Shaping a nanobody against bacterial cytidine deaminase

The target is a bacterial cytidine deaminase: MSLDELKAAAVAMLDRAYCPYSHFPVGAAVECTDGTVFTGCNIENAVYPVGTCAERTAMGKAISEGHRDFVRIVIAGRSEDYCYPCGMCRQFMKEFAPEMQVICLNGKGEAKELTLRELLPYGFDSTFLPGEQ

The starting nanobody, numbered sequentially along its chain, is: QVQLVESGGGLVQAGGSLRLSCAASGSTEISGLMGWYRQAPGKQRDFLAVISRSGFTLYADSVKGRFTISRDNAKNTAYLQMNSLKVEDTAVYYCAAFRPDREPKYYWGQGTQVTVSS

Structure prediction before any mutation:
């Protein structure tokens, strides 16, 4: 799938977001190493920590279907600035794909291409856990 | 059971304008995201634009400012207004619909020829 097609897939999910509290829809599309694509939207909850971001929704679907190797993710939002992933989503992505390309769209459809390493420098991972030798 | 029917192609002089239409029918899920691609002879199919049901648009850099995508949700129809046409815009133009739910996949129309003469 081309980058433009991946962007379109993320944008398609904006219309499905459940965001009655923030009114801020987010869509995501993650591409696996075998070319398979999974999409997701944010799913809010009145108890905000219970909600699930678009990125984790897309990757959660992929992992649940046996795909754990990711190349890139597109994140689409309608705000003027680029739709960067929150810190929890950056940590979630690092667990599976520390070198992932992260493409953030703004409300004009402009793209900013980043790496997860740029988004989460000095991130925590399993190398800090006891017994990881 | 998704059907996409393009219309509005033809011959036009460079600098001219043309409006393409794509009527979608079949499954109720197909109206989520609609778009346009083109394929010139001997080249790969190129992305042009997409529009969501709520009106969010994306454009390829090559056509931004010259092409405008719009849609009429009541008619399940997408439109591509093409202005300031150039000879390099000559291609077969395809309507596309994206179905994200079960098998995220594009569905294609049969295409309509656009020829831009100098």

Every structure and binding effect described here is computed rather than measured.

Round 1 changes the binder's leucine 58 to valine, in CDR2, and the modelled interface deteriorates. Leu58 rests against the target's Lys7, Val11 and Gly109, whereas valine reaches only Gly109. Valine is still hydrophobic but is a carbon shorter, probably too short to span this patch. The starting design remains the running best.

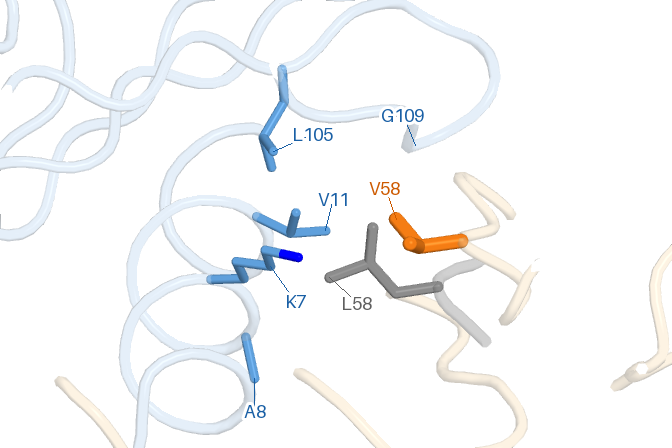
Binder leucine 58 to valine, with the old side chain gray, the new one orange, and target residues including Lys7, Val11 and Gly109 blue. In every panel, a dashed line is a polar contact in that particular model; the discussion ignores those that don't recur across predictions.

Round 2 combines serine 52 to alanine, phenylalanine 56 to tyrosine and aspartate 101 to methionine. The modelled interface deteriorates. In the running best, Ser52 of CDR2 grazes target Val11 and Asp15, Phe56 lies against target Val11, Leu14, Arg78 and Gly107, and Asp101 of CDR3 forms a salt bridge with target Arg16. The variant cannot be placed reliably, though uncharged methionine could not keep that bridge.

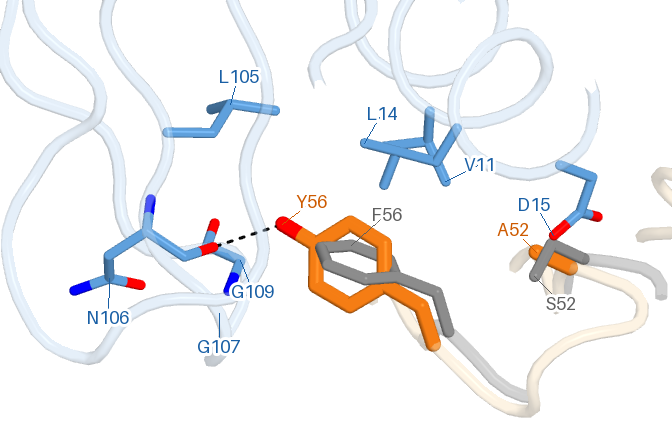
Phenylalanine 56 to tyrosine and serine 52 to alanine, beside target Val11, Leu14 and Asp15.

With valine 50 to glycine, arginine 53 to lysine and phenylalanine 56 to proline, all in CDR2, the modelled interface deteriorates in round 3. Val50 ordinarily covers target Ala8, and Arg53 makes a backbone hydrogen bond to target Asp15. The new arrangement is uncertain, but glycine and proline both remove hydrophobic surface and may reshape the loop.

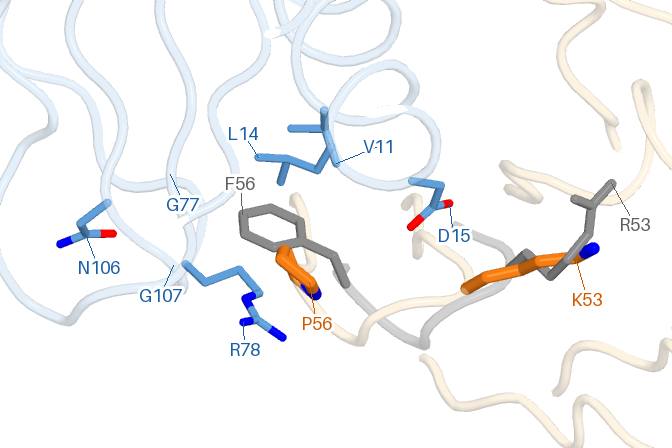
Phenylalanine 56 to proline and arginine 53 to lysine, near target Val11, Asp15 and Arg78.

Round 4 brings valine 50 to isoleucine, serine 52 to arginine, leucine 58 to isoleucine and aspartate 101 to serine. The modelled interface deteriorates sharply, and no dependable pose emerges. Arginine may crowd the space by target Val11 and Asp15, while serine lacks the charge that paired with target Arg16. No single change can take the blame.

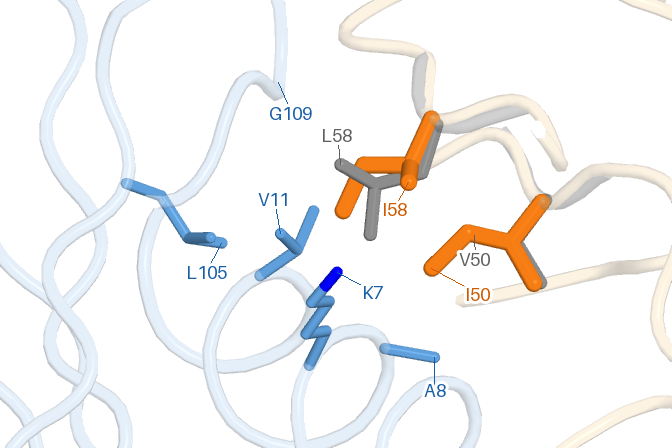
Leucine 58 to isoleucine and valine 50 to isoleucine, overlaid on the earlier pose by target Lys7, Ala8 and Val11.

In round 5, CDR3 receives phenylalanine 98 to alanine, aspartate 101 to serine and tyrosine 106 to histidine, and the modelled interface deteriorates greatly. Phe98 had covered target Ala9 and Ala12, and Tyr106 had leaned on target Glu5. The new contacts are unresolved. Alanines offer a low, nonpolar surface that suits a broad ring, so giving up that ring along with the salt bridge is plausibly costly.

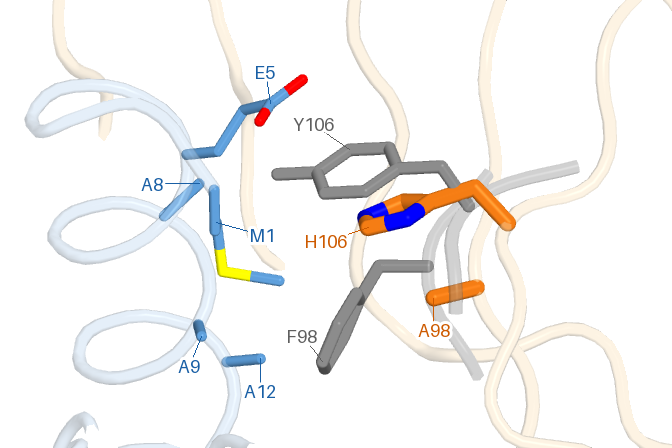
Phenylalanine 98 to alanine and tyrosine 106 to histidine, overlaid on the earlier pose by target Glu5, Ala9 and Ala12.

Round 6 tries leucine 33 to tryptophan, serine 52 to alanine, serine 54 to aspartate and tyrosine 106 to leucine. A large deterioration of the modelled interface follows, with no trustworthy placement. Leu33 in CDR1 sits on target Ala8 and Ala12, where tryptophan may be too bulky. Binder Ser54 hydrogen bonds to target Asp15 and Arg78, and an aspartate there could repel Asp15.

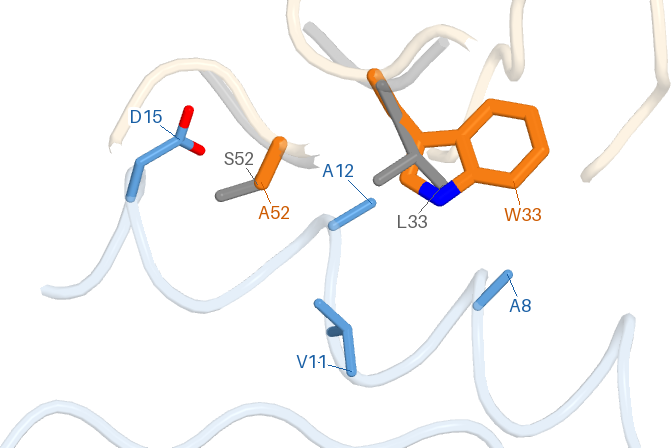
Leucine 33 to tryptophan and serine 52 to alanine, facing target Ala8, Val11, Ala12 and Asp15.

Round 7 tests phenylalanine 56 to proline alone, and the modelled interface deteriorates severely. The binder no longer has a well-defined position. Proline removes the ring lying on target Val11, Leu14, Arg78 and Gly107 and also restricts the backbone, either of which could matter. Why round 3, which includes this change, suffers less is unexplained.

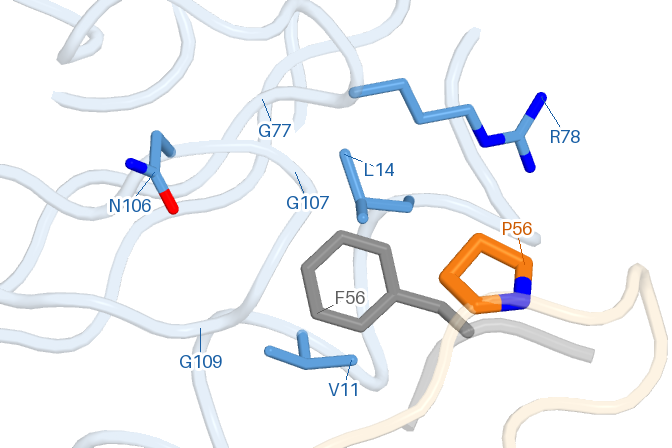
Phenylalanine 56 to proline, among target Val11, Leu14, Arg78 and Gly107.

Round 8 changes aspartate 101 to arginine, and the modelled interface deteriorates. The salt bridge to target Arg16 disappears, and Arg101 finds no lasting partner. Binder Pro104 gains contact with target Val37, apparently too little compensation. The likely lesson is that the positive Arg16 prefers a negative neighbour to another positive one.

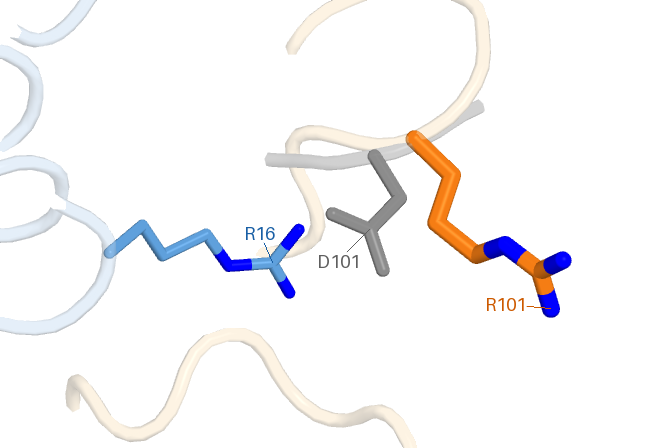
Aspartate 101 to arginine, with target Arg16.

Serine 54 to asparagine, proline 100 to aspartate and tyrosine 106 to aspartate make up round 9, in which the modelled interface deteriorates steeply. Pro100 in CDR3 normally touches target Met13. With the variant's pose unsettled, one can only infer that a carboxylate suits that nonpolar neighbour poorly, and that Asp106 repels target Glu5.

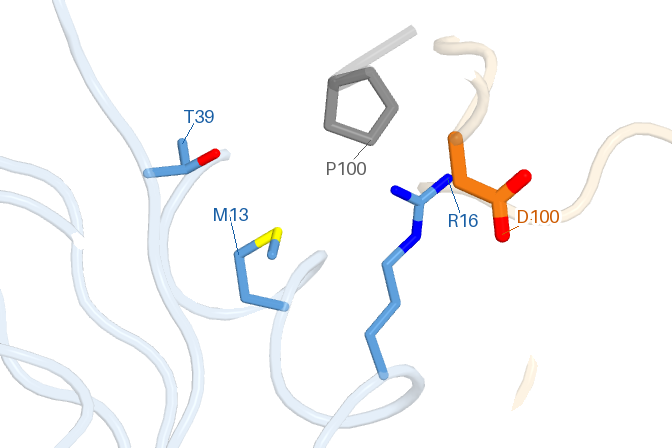
Proline 100 to aspartate, overlaid on the earlier pose by target Met13, Arg16 and Thr39.

Round 10 makes the changes phenylalanine 56 to valine, proline 100 to histidine and tyrosine 106 to asparagine. The modelled interface holds about level, so the running best stays. Val56 keeps target Val11, Leu14 and Arg78 but loses Gly107. His100 retains target Met13 and adds packing and a hydrogen bond with Arg16, while Asn106 lets go of target Glu5. Gains and losses may cancel, and in this combination position 56 needs no aromatic ring.

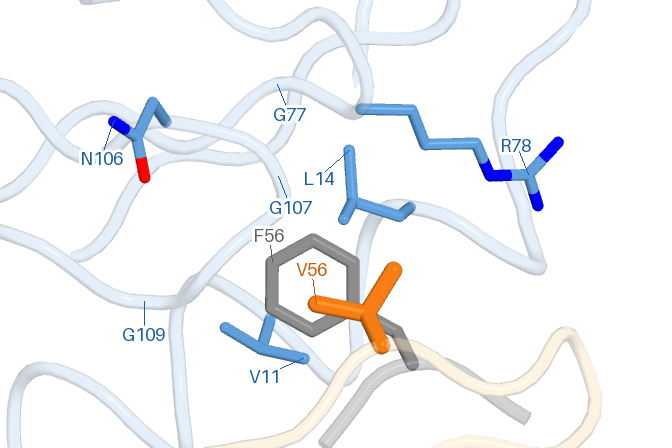
Phenylalanine 56 to valine, beside target Val11, Leu14, Arg78 and Gly107.

Round 11 joins phenylalanine 56 to tyrosine, leucine 58 to methionine, aspartate 101 to glutamate and tyrosine 106 to lysine. Here the modelled interface deteriorates. The changes affect the packing around target Val11, the bridge to Arg16 and the contact with Glu5 all at once. The first three are chemically mild but alter reach or shape; without a reliable pose, the cause stays open.

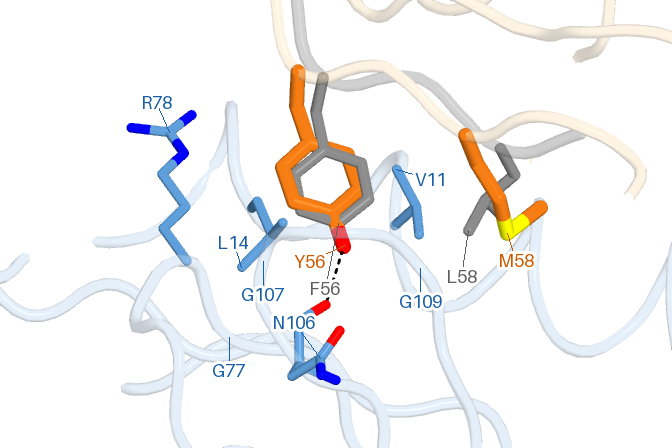
Phenylalanine 56 to tyrosine and leucine 58 to methionine, near target Val11, Leu14 and Gly109.

Under serine 52 to methionine, serine 54 to glutamate, phenylalanine 56 to tryptophan and proline 104 to serine, the modelled interface deteriorates heavily in round 12. Pro104 had only brushed target Val37, and the new contacts cannot be assigned. Three larger side chains may overfill the space between CDR2 and the target, with glutamate also bringing like charge toward target Asp15.

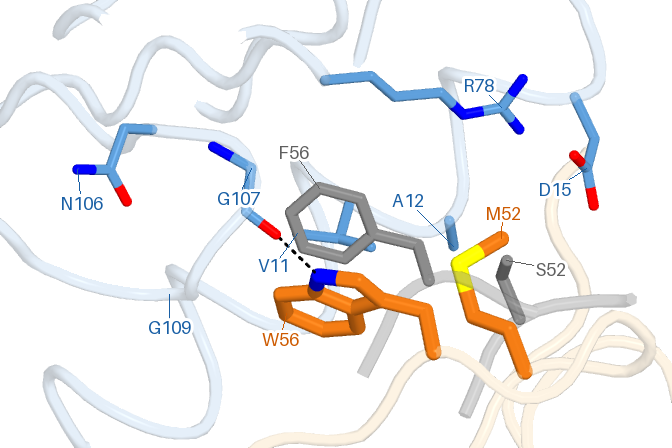
Phenylalanine 56 to tryptophan and serine 52 to methionine, near target Val11, Asp15 and Arg78.

Round 13 changes only proline 100 to isoleucine, leaving the modelled interface essentially unchanged. Ile100 touches target Ala12 as well as Met13, and binder Pro104 settles against target Met1 and Val37. Extra contacts evidently do not guarantee a better prediction, and the change is not carried forward.

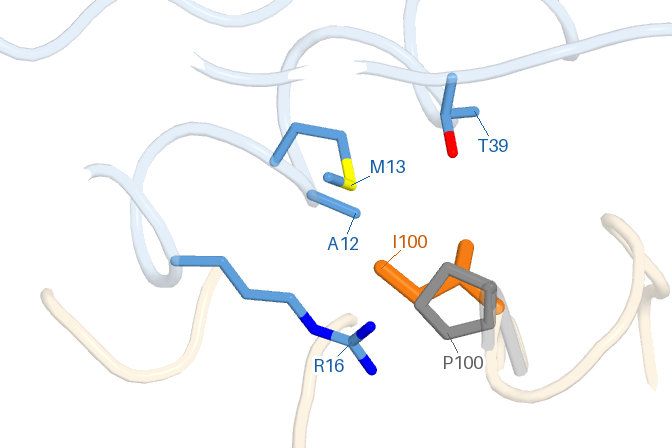
Proline 100 to isoleucine, with target Ala12, Met13, Arg16 and Thr39.

Round 14 introduces serine 52 to lysine, serine 54 to threonine and phenylalanine 56 to tryptophan. The modelled interface deteriorates greatly, leaving no credible pose. As in round 12, both small serines near target Asp15 grow, along with the ring against target Val11, so crowding is again a reasonable guess.

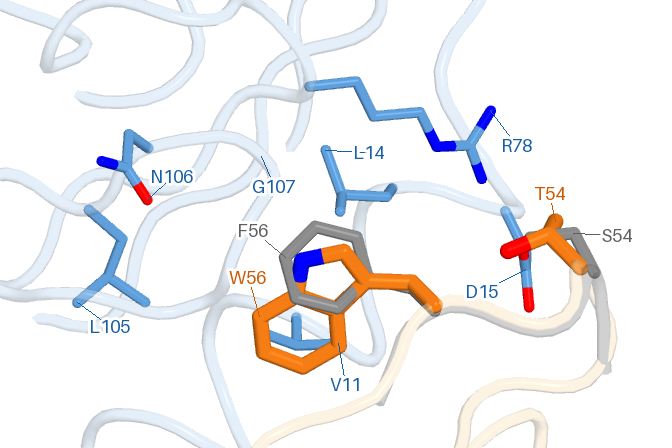
Phenylalanine 56 to tryptophan and serine 54 to threonine, overlaid on the earlier pose by target Val11, Asp15 and Arg78.

In round 15, leucine 33 to tryptophan, valine 50 to tyrosine and tyrosine 106 to proline make the modelled interface deteriorate sharply. Leu33 and Val50 both meet Ala8 on a target helix, where two large rings may not fit, and proline removes the ring beside target Glu5. The variant's geometry is too uncertain to check either idea.

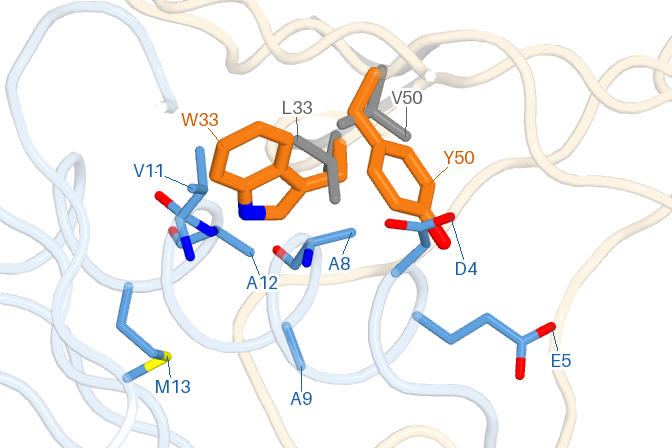
Leucine 33 to tryptophan and valine 50 to tyrosine, overlaid on the earlier pose by target Asp4, Ala8 and Ala12.

Round 16 changes glutamate 103 to proline, in CDR3, and the modelled interface improves. Neither residue keeps a stable contact with the target, but binder Pro100 gains a backbone hydrogen bond to target Thr39. The effect seems indirect: proline may stiffen the loop in a useful shape, or removing the charge may help. This variant becomes the running best.

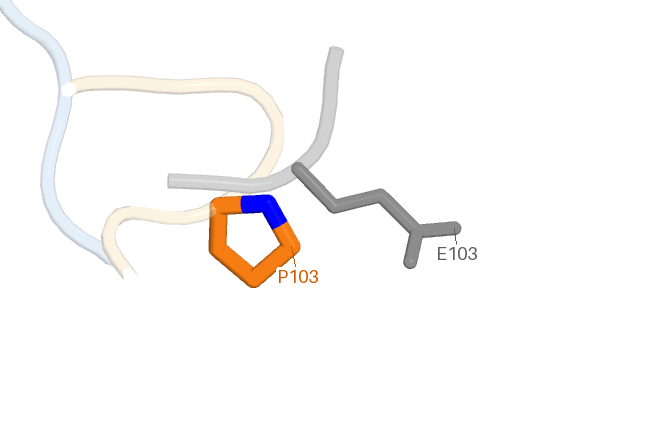
Glutamate 103 to proline, with no target residue near enough to draw.

Round 17 adds glycine 32 to aspartate, leucine 58 to isoleucine, proline 100 to phenylalanine and tyrosine 106 to lysine. The modelled interface improves, and all four enter the running best. Where Gly32 in CDR1 skimmed target Asp15, Asp32 forms a salt bridge with target Arg16. Lys106 turns packing against target Glu5 into another salt bridge. Phe100 extends the proline's coverage of target Ala12 and Met13 to Ala9, and its backbone hydrogen bond goes to target Arg16 instead of Thr39. Ile58 keeps only target Val11.

Elsewhere, binder Tyr37 and Ser52 gain hydrogen bonds to target Glu5 and Asp15 respectively, while Phe98 leaves target Ala9 and Ala12, and binder Arg99 brings like charge near target Arg16. Charge pairing and the new ring plausibly outweigh the losses, though no change is isolated. Ile58 and Lys106 each appeared in an earlier losing combination, so a group's result need not apply to every member.

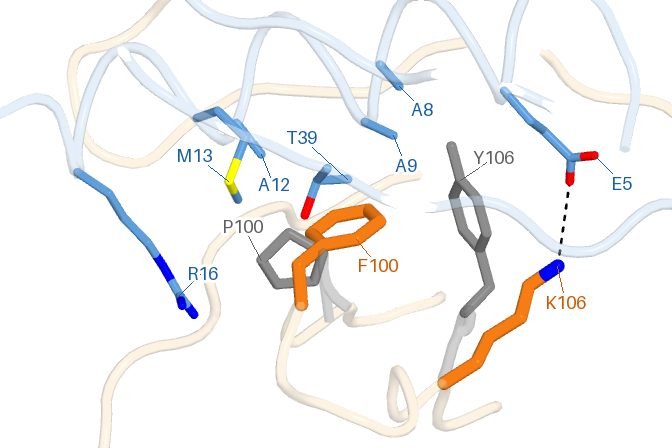
Proline 100 to phenylalanine and tyrosine 106 to lysine, along target Glu5, Ala9, Ala12 and Met13.

With serine 31 to isoleucine, arginine 102 to proline and proline 104 to valine, the modelled interface improves in round 18, giving a new running best. Position 31 in CDR1 has no persistent target contact before or after. Pro102 keeps the arginine's packing against target Phe38 but gives up its salt bridge to target Glu65. Val104, replacing a largely unengaged proline, nestles against target Met1 and Val37 and hydrogen bonds backbone to backbone with Val37. Unlike proline, valine has an amide hydrogen and favors an extended backbone, which may suit this target strand.

The pose also shifts. Binder Leu33 trades target Ala12 for Ala9, Phe56 gains target Ala8, Ile58 gains target Asp4, and Ser52 and Arg53 lose their hydrogen bonds to target Asp15. Credit belongs to the three changes together.

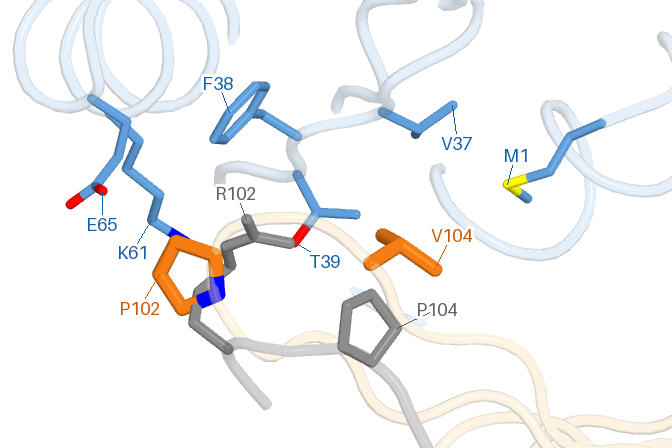
Arginine 102 to proline and proline 104 to valine, beside target Met1, Val37, Phe38 and Glu65.

The best design overall carries the changes of rounds 16, 17 and 18, and its modelled interface is confidently placed and greatly improved over the start. Its sequence is: QVQLVESGGGLVQAGGSLRLSCAASGSTEIIDLMGWYRQAPGKQRDFLAVISRSGFTIYADSVKGRFTISRDNAKNTAYLQMNSLKVEDTAVYYCAAFRFDPPVKKYWGQGTQVTVSS

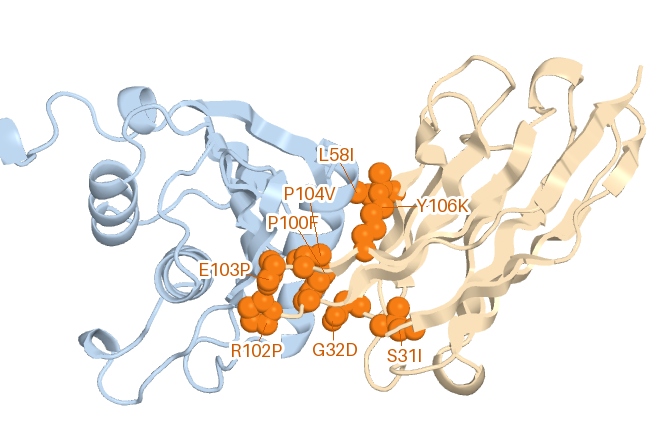
The whole final complex, with the target pale blue, the binder pale orange and side chains that differ from the start as orange spheres.

The predictions favor a binder that covers the target helix around Ala8, Ala9, Val11, Ala12 and Met13 with hydrophobic side chains: aliphatic ones at binder positions 33, 50 and 58, and phenylalanines at 56 and 100. Framework Phe47 rests on target Asp4, and Phe98 on target Met1 and Glu5. Around this patch they favor complementary polar groups, with Asp32 facing target Arg16, Lys106 and Tyr37 engaging target Glu5, and a small Ser54 hydrogen bonding to target Asp15. Along the target strand from Thr36 to Phe38, they favor prolines at binder positions 102 and 103, followed by a valine able to pair its backbone.

The predictions disfavor proline at binder position 56, valine at 58 and arginine at 101, each tested alone. More tentatively, since the evidence comes from combinations, they argue against large rings at 33 and 50, long side chains at 52, tryptophan at 56, and acidic residues at 54 or 106, next to the target's own carboxylates.